# Tuning a minibinder against Imm1

The binder in this story covered a mixed surface on Imm1, an immunity protein from Bacillaceae. Strands presented leucines, a tyrosine and a methionine, while a neighboring helix and loops surrounded them with acidic side chains.

The target: MMKYSYKEFSPSLLAQIKEIEESLKEPIALLLKKYKSVFAEKNIDFGAGLEIEGENHFTPGYNSVVVIGITEEDDELLDLYMITIWKCERTWLGMPVSKNIPGCKITGELVEESVKEVLLELEEHIEEIWKED

The 91-residue starting binder: SRRRVLRRLHSAHALQYILAKKGHKEEKIRRAQIRILRRALRLVRRSGDKAFDDVADRIEAIIEKAKDPNVSLDTLKNAFDALMDQVKAKQ

Binder helix 1 lay across the target's L80, Y81 and M82, and helix 2 reached from E76 to E132. All structures and outcomes here came from computational prediction, with nothing measured. Mutations always refer to the binder, and their contacts to the target. Each mutant was built on the running best, initially the starting design, and compared with it.

## 1. R7S/L15I

Both sites sat on helix 1. R7 lay against the target's Y81 and I83 and formed salt bridges with E113 and E121, while L15 touched L77 and L80. Applied to this binder, R7S/L15I was predicted to be detrimental to binding.

Isoleucine kept leucine's partners. Serine touched Y81 and hydrogen-bonded to the M82 backbone but lost the salt bridges, a plausible cost, though either mutation could have contributed.

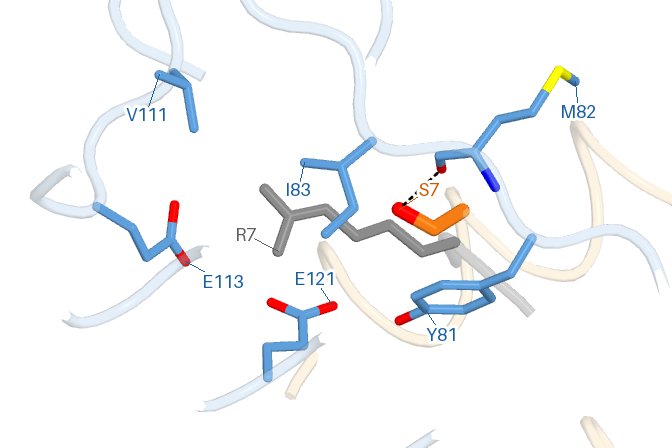
R7S (old side chain gray, new orange) beside target residues in blue, including Y81, M82, E113 and E121. The close-ups each come from a single predicted structure, whose polar contacts are dashed; only those that persist from model to model count as bonds in the text.

## 2. S11M/R35K

S11, on helix 1, touched Y81 and hydrogen-bonded to the M82 backbone; R35, on helix 2, grazed L78. This mutant underperformed the running best in predicted binding.

Methionine spread over L80, Y81 and M82, and lysine only brushed D133. The lost hydrogen bond, along with binder A14's lost contact with M82, may have outweighed the added packing.

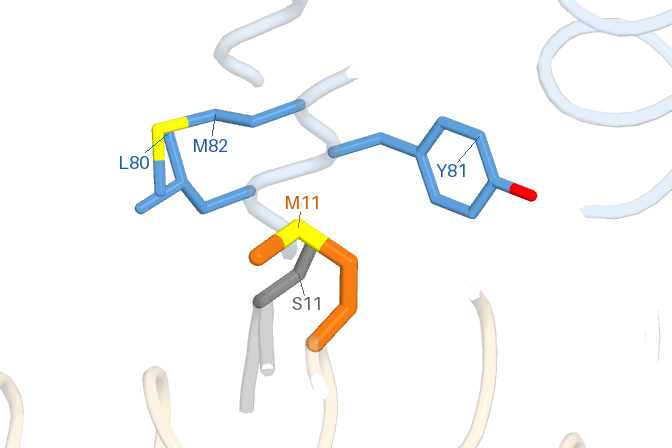
S11M with target L80, Y81 and M82.

## 3. R38Q/F52L/D81E

None of these binder residues, on helix 2, a loop and helix 4 respectively, made steady contact with Imm1. Set against the running best, the variant was a stronger predicted binder, and all three mutations were carried forward.

The replacements made no steady contact either, so their contacts could not explain the gain.

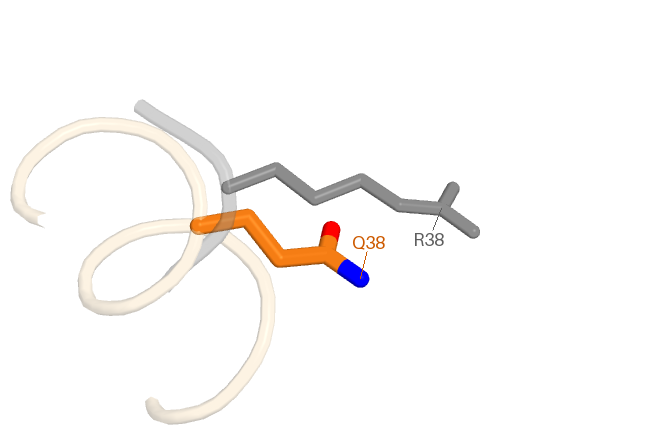
R38Q, with no target residue close enough to draw.

## 4. R7K/L15M/R35I

R7 and L15 held their original contacts. In the updated running best, R35 formed a salt bridge with E76, hydrogen-bonded to the L77 backbone and rested on L78. With R7K/L15M/R35I in the binder, predicted affinity fell sharply.

The complex could not be modelled confidently, leaving no contacts to interpret. Disturbing both interface helices together may have been too much.

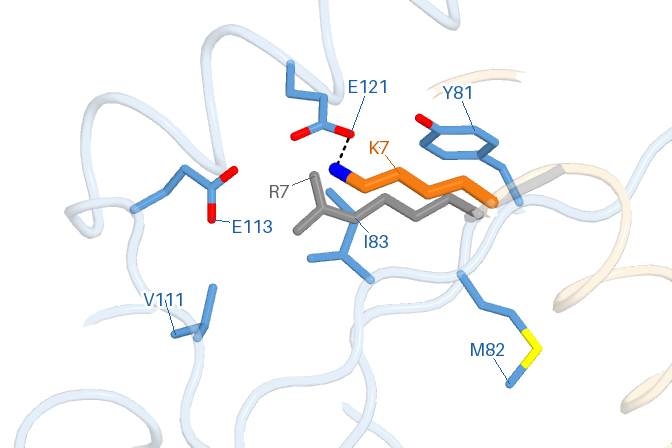
R7K near target Y81, I83, E113 and E121.

## 5. R31M/R35I/R39Y

These helix 2 arginines all paired with target acids: R31 and R35 with E76, R39 with D79 and E132. R39 also touched I129 and hydrogen-bonded to the L78 backbone. The computed verdict was a probable severe impairment.

No reliable binding arrangement emerged. Stripping so much positive charge from a helix facing acids was a likely cause.

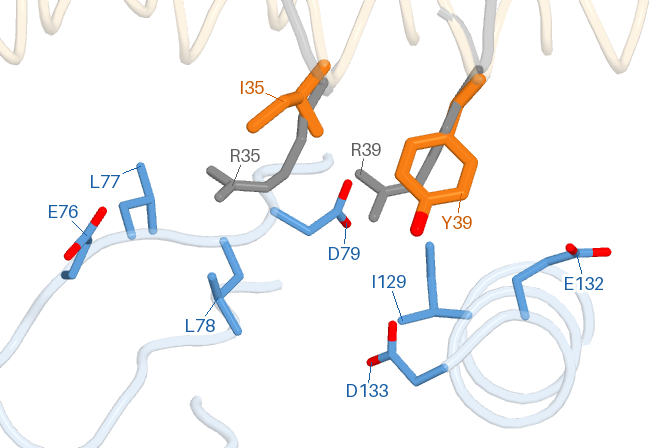
R39Y and R35I near target E76, L78, D79 and E132.

## 6. R7A

This mutation alone shortened the arginine that lay along Y81 and I83 and paired with E113 and E121. Introducing it brought a large decline in predicted binding.

Alanine retained only the Y81 contact. Arginine seemingly did two jobs here: its long stem packed against nonpolar side chains, and its charged tip engaged the glutamates.

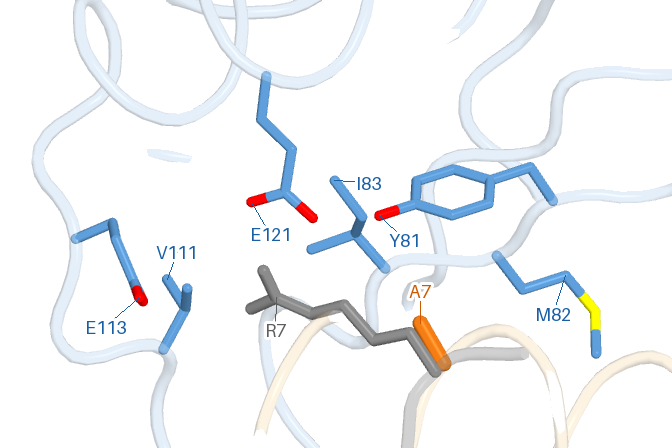
R7A with target Y81, I83, E113 and E121.

## 7. K28H

K28, on helix 2, hydrogen-bonded to the backbones of D74 and D75. K28H was predicted to be neutral for binding, and the running best kept its lysine.

Histidine instead leaned on E76 and hydrogen-bonded to the L77 backbone, apparently trading one set of edge contacts for a comparable one.

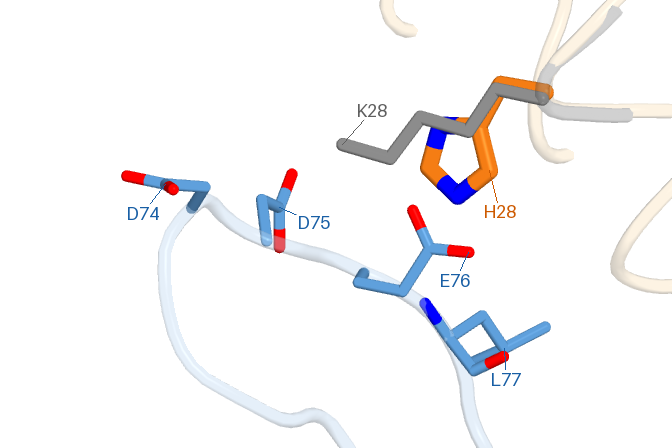
K28H with target D74, D75, E76 and L77.

## 8. R3H/I18M/R46H

On helix 1, R3 formed a salt bridge with E113 and I18 grazed L80; on helix 2, R46 brushed E128. The binder carrying R3H/I18M/R46H fell short of the running best in predicted binding.

H3 hydrogen-bonded to E113 and E121, M18 settled on L80, and H46 made no steady contact. Histidine is mostly uncharged at neutral pH, so weaker attraction to this acidic surface may have been responsible.

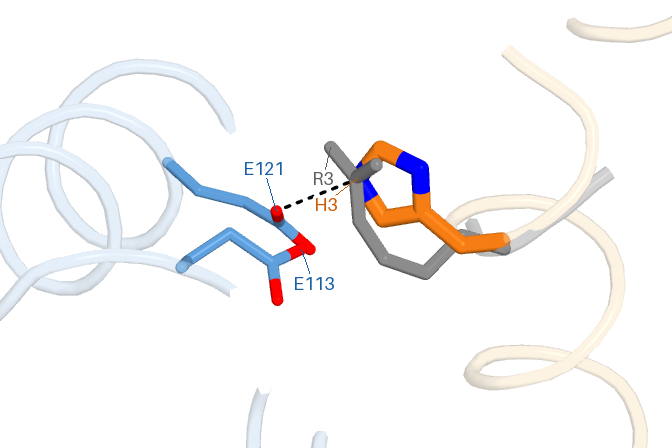
R3H with target E113 and E121.

## 9. R7E/R31N

R7 paired with E113 and E121, and R31 with E76. Against the running best, R7E/R31N was a far weaker binder in the prediction.

E7 touched only M82, and N31 lost steady contact. Binder R8 also switched from E128 to D79. Placing a negative charge near the target's glutamates probably added repulsion to the loss of salt bridges.

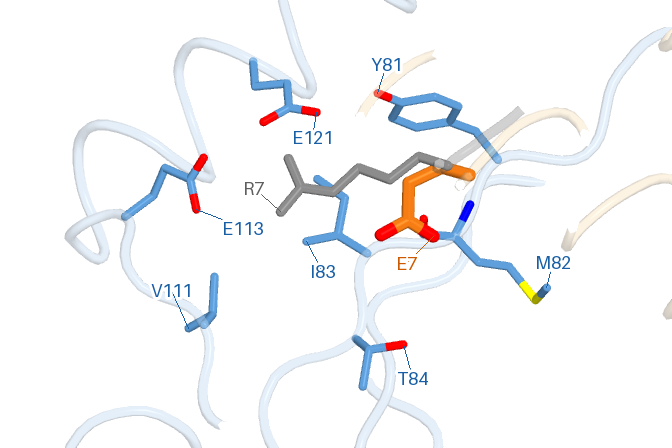
R7E near target M82, E113 and E121.

## 10. L15M

L15 rested against the target's L77 and L80. When methionine took its place, predicted affinity dropped.

M15 touched the same leucines, so the contacts offered no clear explanation. A longer side chain may simply have fitted the space less comfortably.

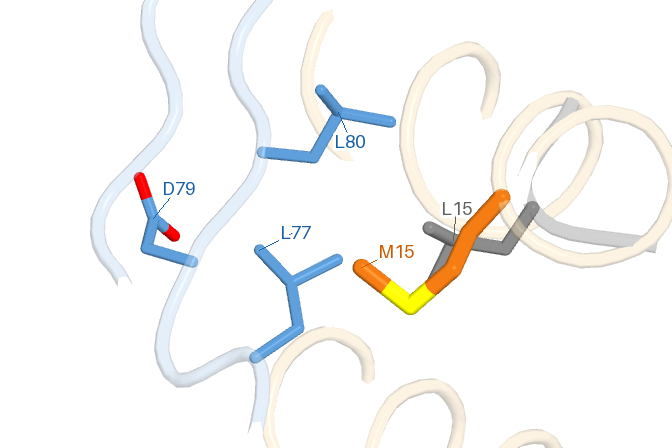
L15M with target L77, D79 and L80.

## 11. R7Y/L15P/R35K

This mutant revisited R7 at E113 and E121, L15 at L77 and L80, and R35 along E76 to L78. The predicted result was a major impairment.

Tyrosine preserved the packing and hydrogen-bonded to E113, but made no salt bridges. P15 touched only L80, and K35 kept only its E76 salt bridge. Proline also tends to disrupt helices, so all three mutations were suspects.

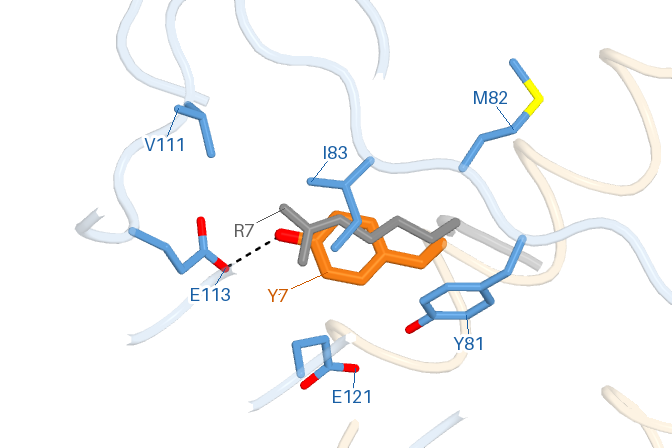
R7Y with target Y81, I83, E113 and E121.

## 12. R8N

R8, on helix 1, lay on Y81, hydrogen-bonded to H125 and formed a salt bridge with E128. Introducing R8N gave a decline in modelled binding.

Asparagine kept only Y81, and binder R35 lost its bonds to E76 and L77. A short polar side chain was perhaps unable to span the gap between the target's strand and helix.

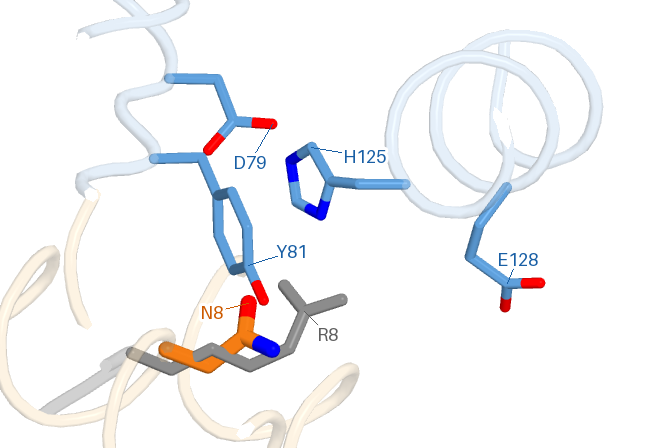
R8N with target Y81, H125 and E128.

## 13. R31Q/R35K

Both arginines paired with E76, and R35 also engaged L78 and the L77 backbone. R31Q/R35K was predicted to harm binding.

Glutamine scarcely reached E76. Lysine kept that salt bridge but neither of the other contacts, suggesting that charge alone did not reproduce what arginine's broad tip offered.

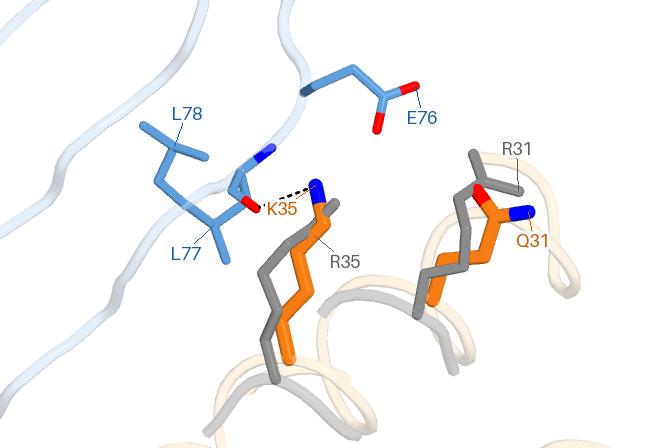
R35K and R31Q with target E76, L77 and L78.

## 14. L15A

This mutation trimmed the leucine facing L77 and L80 to a methyl group. The mutant outperformed the running best in predicted binding and replaced it.

Alanine only grazed those leucines, but binder L19 now packed against L77, while binder H10 lost contact with M82. Less bulk may have let helix 1 settle differently, consistent with the poorer showing of methionine here.

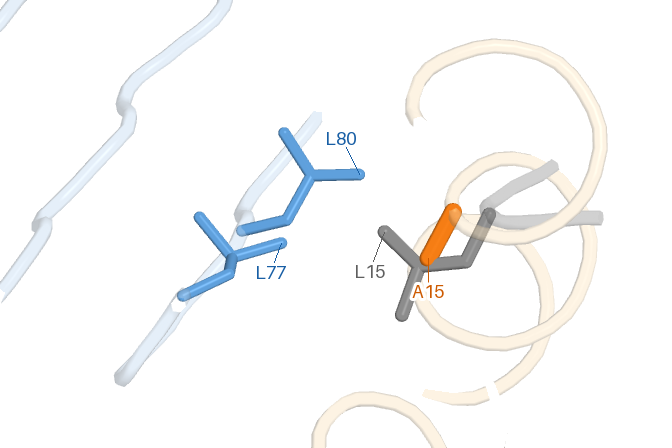
L15A with target L77 and L80.

## 15. R4Y/A14I/R39H

On helix 1, R4 touched E121 and paired with E124, and A14 touched M82. R39 linked D79, E132 and the L78 backbone. Set against the running best, this variant was a much weaker predicted binder.

Y4 moved to Y81 and H125, and I14 stayed on M82. H39 touched I129 and hydrogen-bonded to E132 but let go of L78 and D79. The lost salt bridges at positions 4 and 39 were plausible causes.

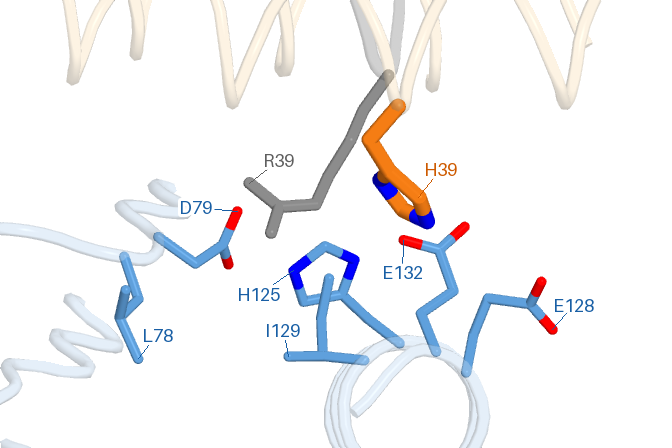
R39H near target L78, D79, I129 and E132.

## 16. R7A/S11A/L19F

R7 held its glutamates, S11 now hydrogen-bonded to the L80 and M82 backbones, and L19 touched L77. With these mutations in place, computed affinity fell steeply.

A7 kept only Y81, A11 touched L80 and M82 without hydrogen bonds, and F19 stayed on L77. R7A had been very costly alone, so this revealed little about the other two.

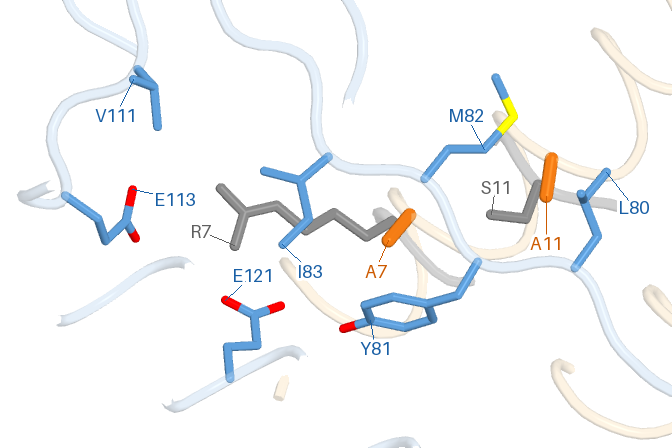
R7A and S11A near target L80, Y81, M82, E113 and E121.

## 17. R3K/H24T/R39Y

R3 paired with E112 and E113, the loop residue H24 touched D75, and R39 paired with D79 and E132. The prediction pointed to a probable impairment.

K3 retained only E113, and T24 lost steady contact. Y39 packed on D79, I129 and E132 without arginine's salt bridges or backbone bond. Each site gave something up, and the losses may have added together.

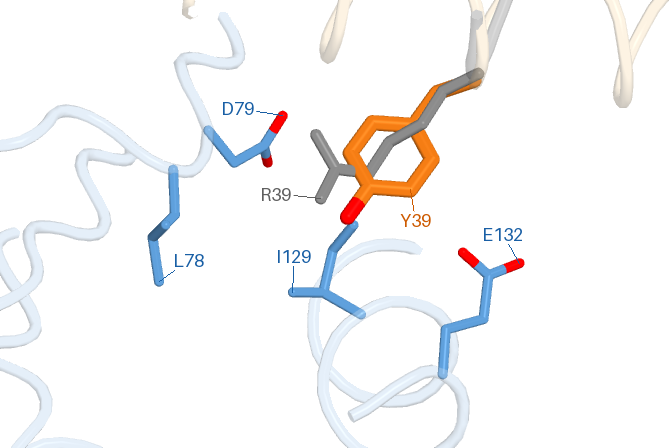
R39Y with target L78, D79, I129 and E132.

## 18. R8Q/S11N/I18L

R8 touched Y81 and paired with E128, S11 bonded to the L80 and M82 backbones, and I18 grazed L80 and M82. Introducing R8Q/S11N/I18L produced a large drop in predicted binding.

Q8 kept only Y81, N11 preserved the backbone bonds while also touching Y81, and L18 rested on L80. Glutamine may have shared asparagine's shortcoming at position 8, but the contacts did not explain so large a drop.

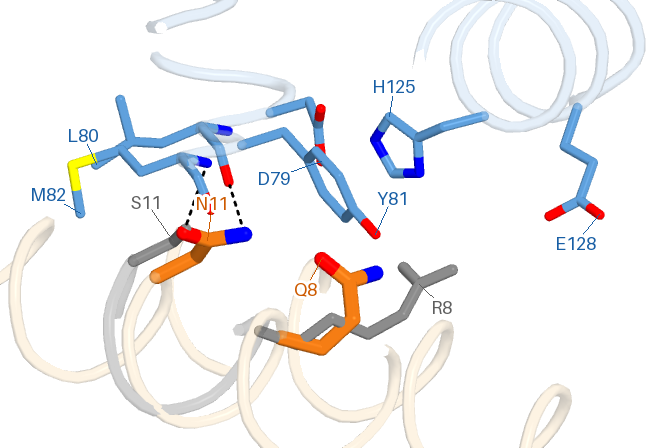
S11N and R8Q with target L80, Y81, M82 and E128.

## 19. R8M/Q86L

R8 lay on Y81 and paired with E128; binder Q86, on helix 4, made no steady contact. R8M/Q86L was predicted to benefit binding, and both mutations were kept.

Methionine packed against Y81 and H125. Binder R4 left E121 and E124 for those same rings, hydrogen-bonding to H125, while S11 lost its L80 backbone bond. A flexible nonpolar chain may have suited the rings better than the amides tried earlier. L86 stayed off the interface, but its contribution was not tested separately.

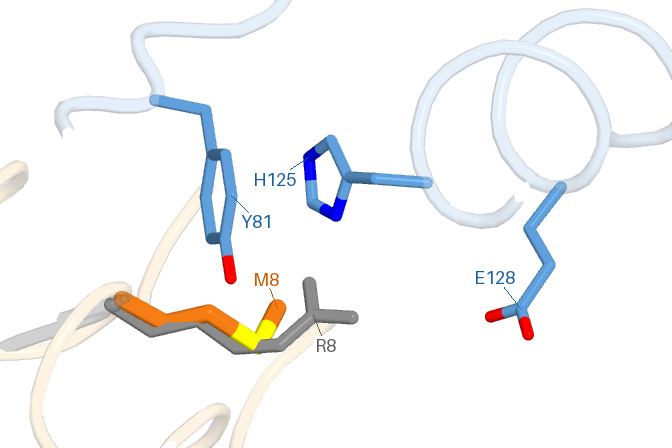
R8M with target Y81, H125 and E128.

## What Imm1 wants from a binder

The overall best design carried R8M/L15A/R38Q/F52L/D81E/Q86L. It had a confidently modelled interface and far better predicted binding than the start.

Its sequence: SRRRVLRMLHSAHAAQYILAKKGHKEEKIRRAQIRILQRALRLVRRSGDKALDDVADRIEAIIEKAKDPNVSLDTLKNAFEALMDLVKAKQ

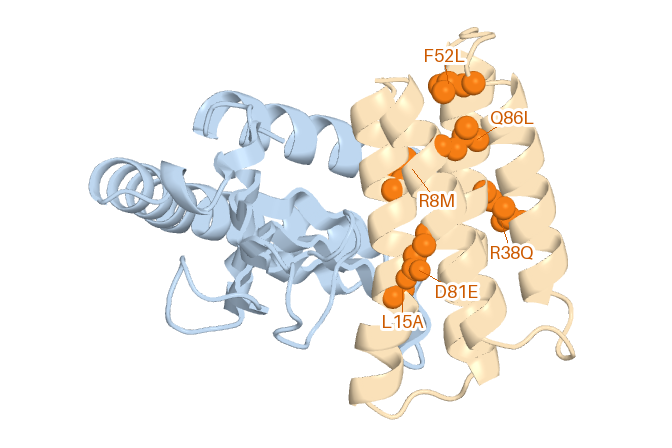
The final complex, with Imm1 pale blue, the binder pale orange and side chains that differ from the start as orange spheres.

The predictions most clearly favored arginine at binder position 7, lying across the target's Y81 and I83 and pairing with E113 and E121. They also favored keeping binder R3 by E112 and E113, R31 and R35 by E76, and R39 by D79 and E132, although those were only changed in combinations.

Between the charges, fit seemed to matter more than bulk. The favored binder had alanine at 15, with L19 packing on target L77, and serine at 11, bonding to the target's M82 backbone. Position 8 did best with methionine against Y81 and H125, albeit alongside Q86L. Position 28 accepted lysine or histidine.

The predictions argued against replacing R7, putting methionine at 15 or a polar amide at 8, and stripping positive charge from the face of helix 2 that meets Imm1.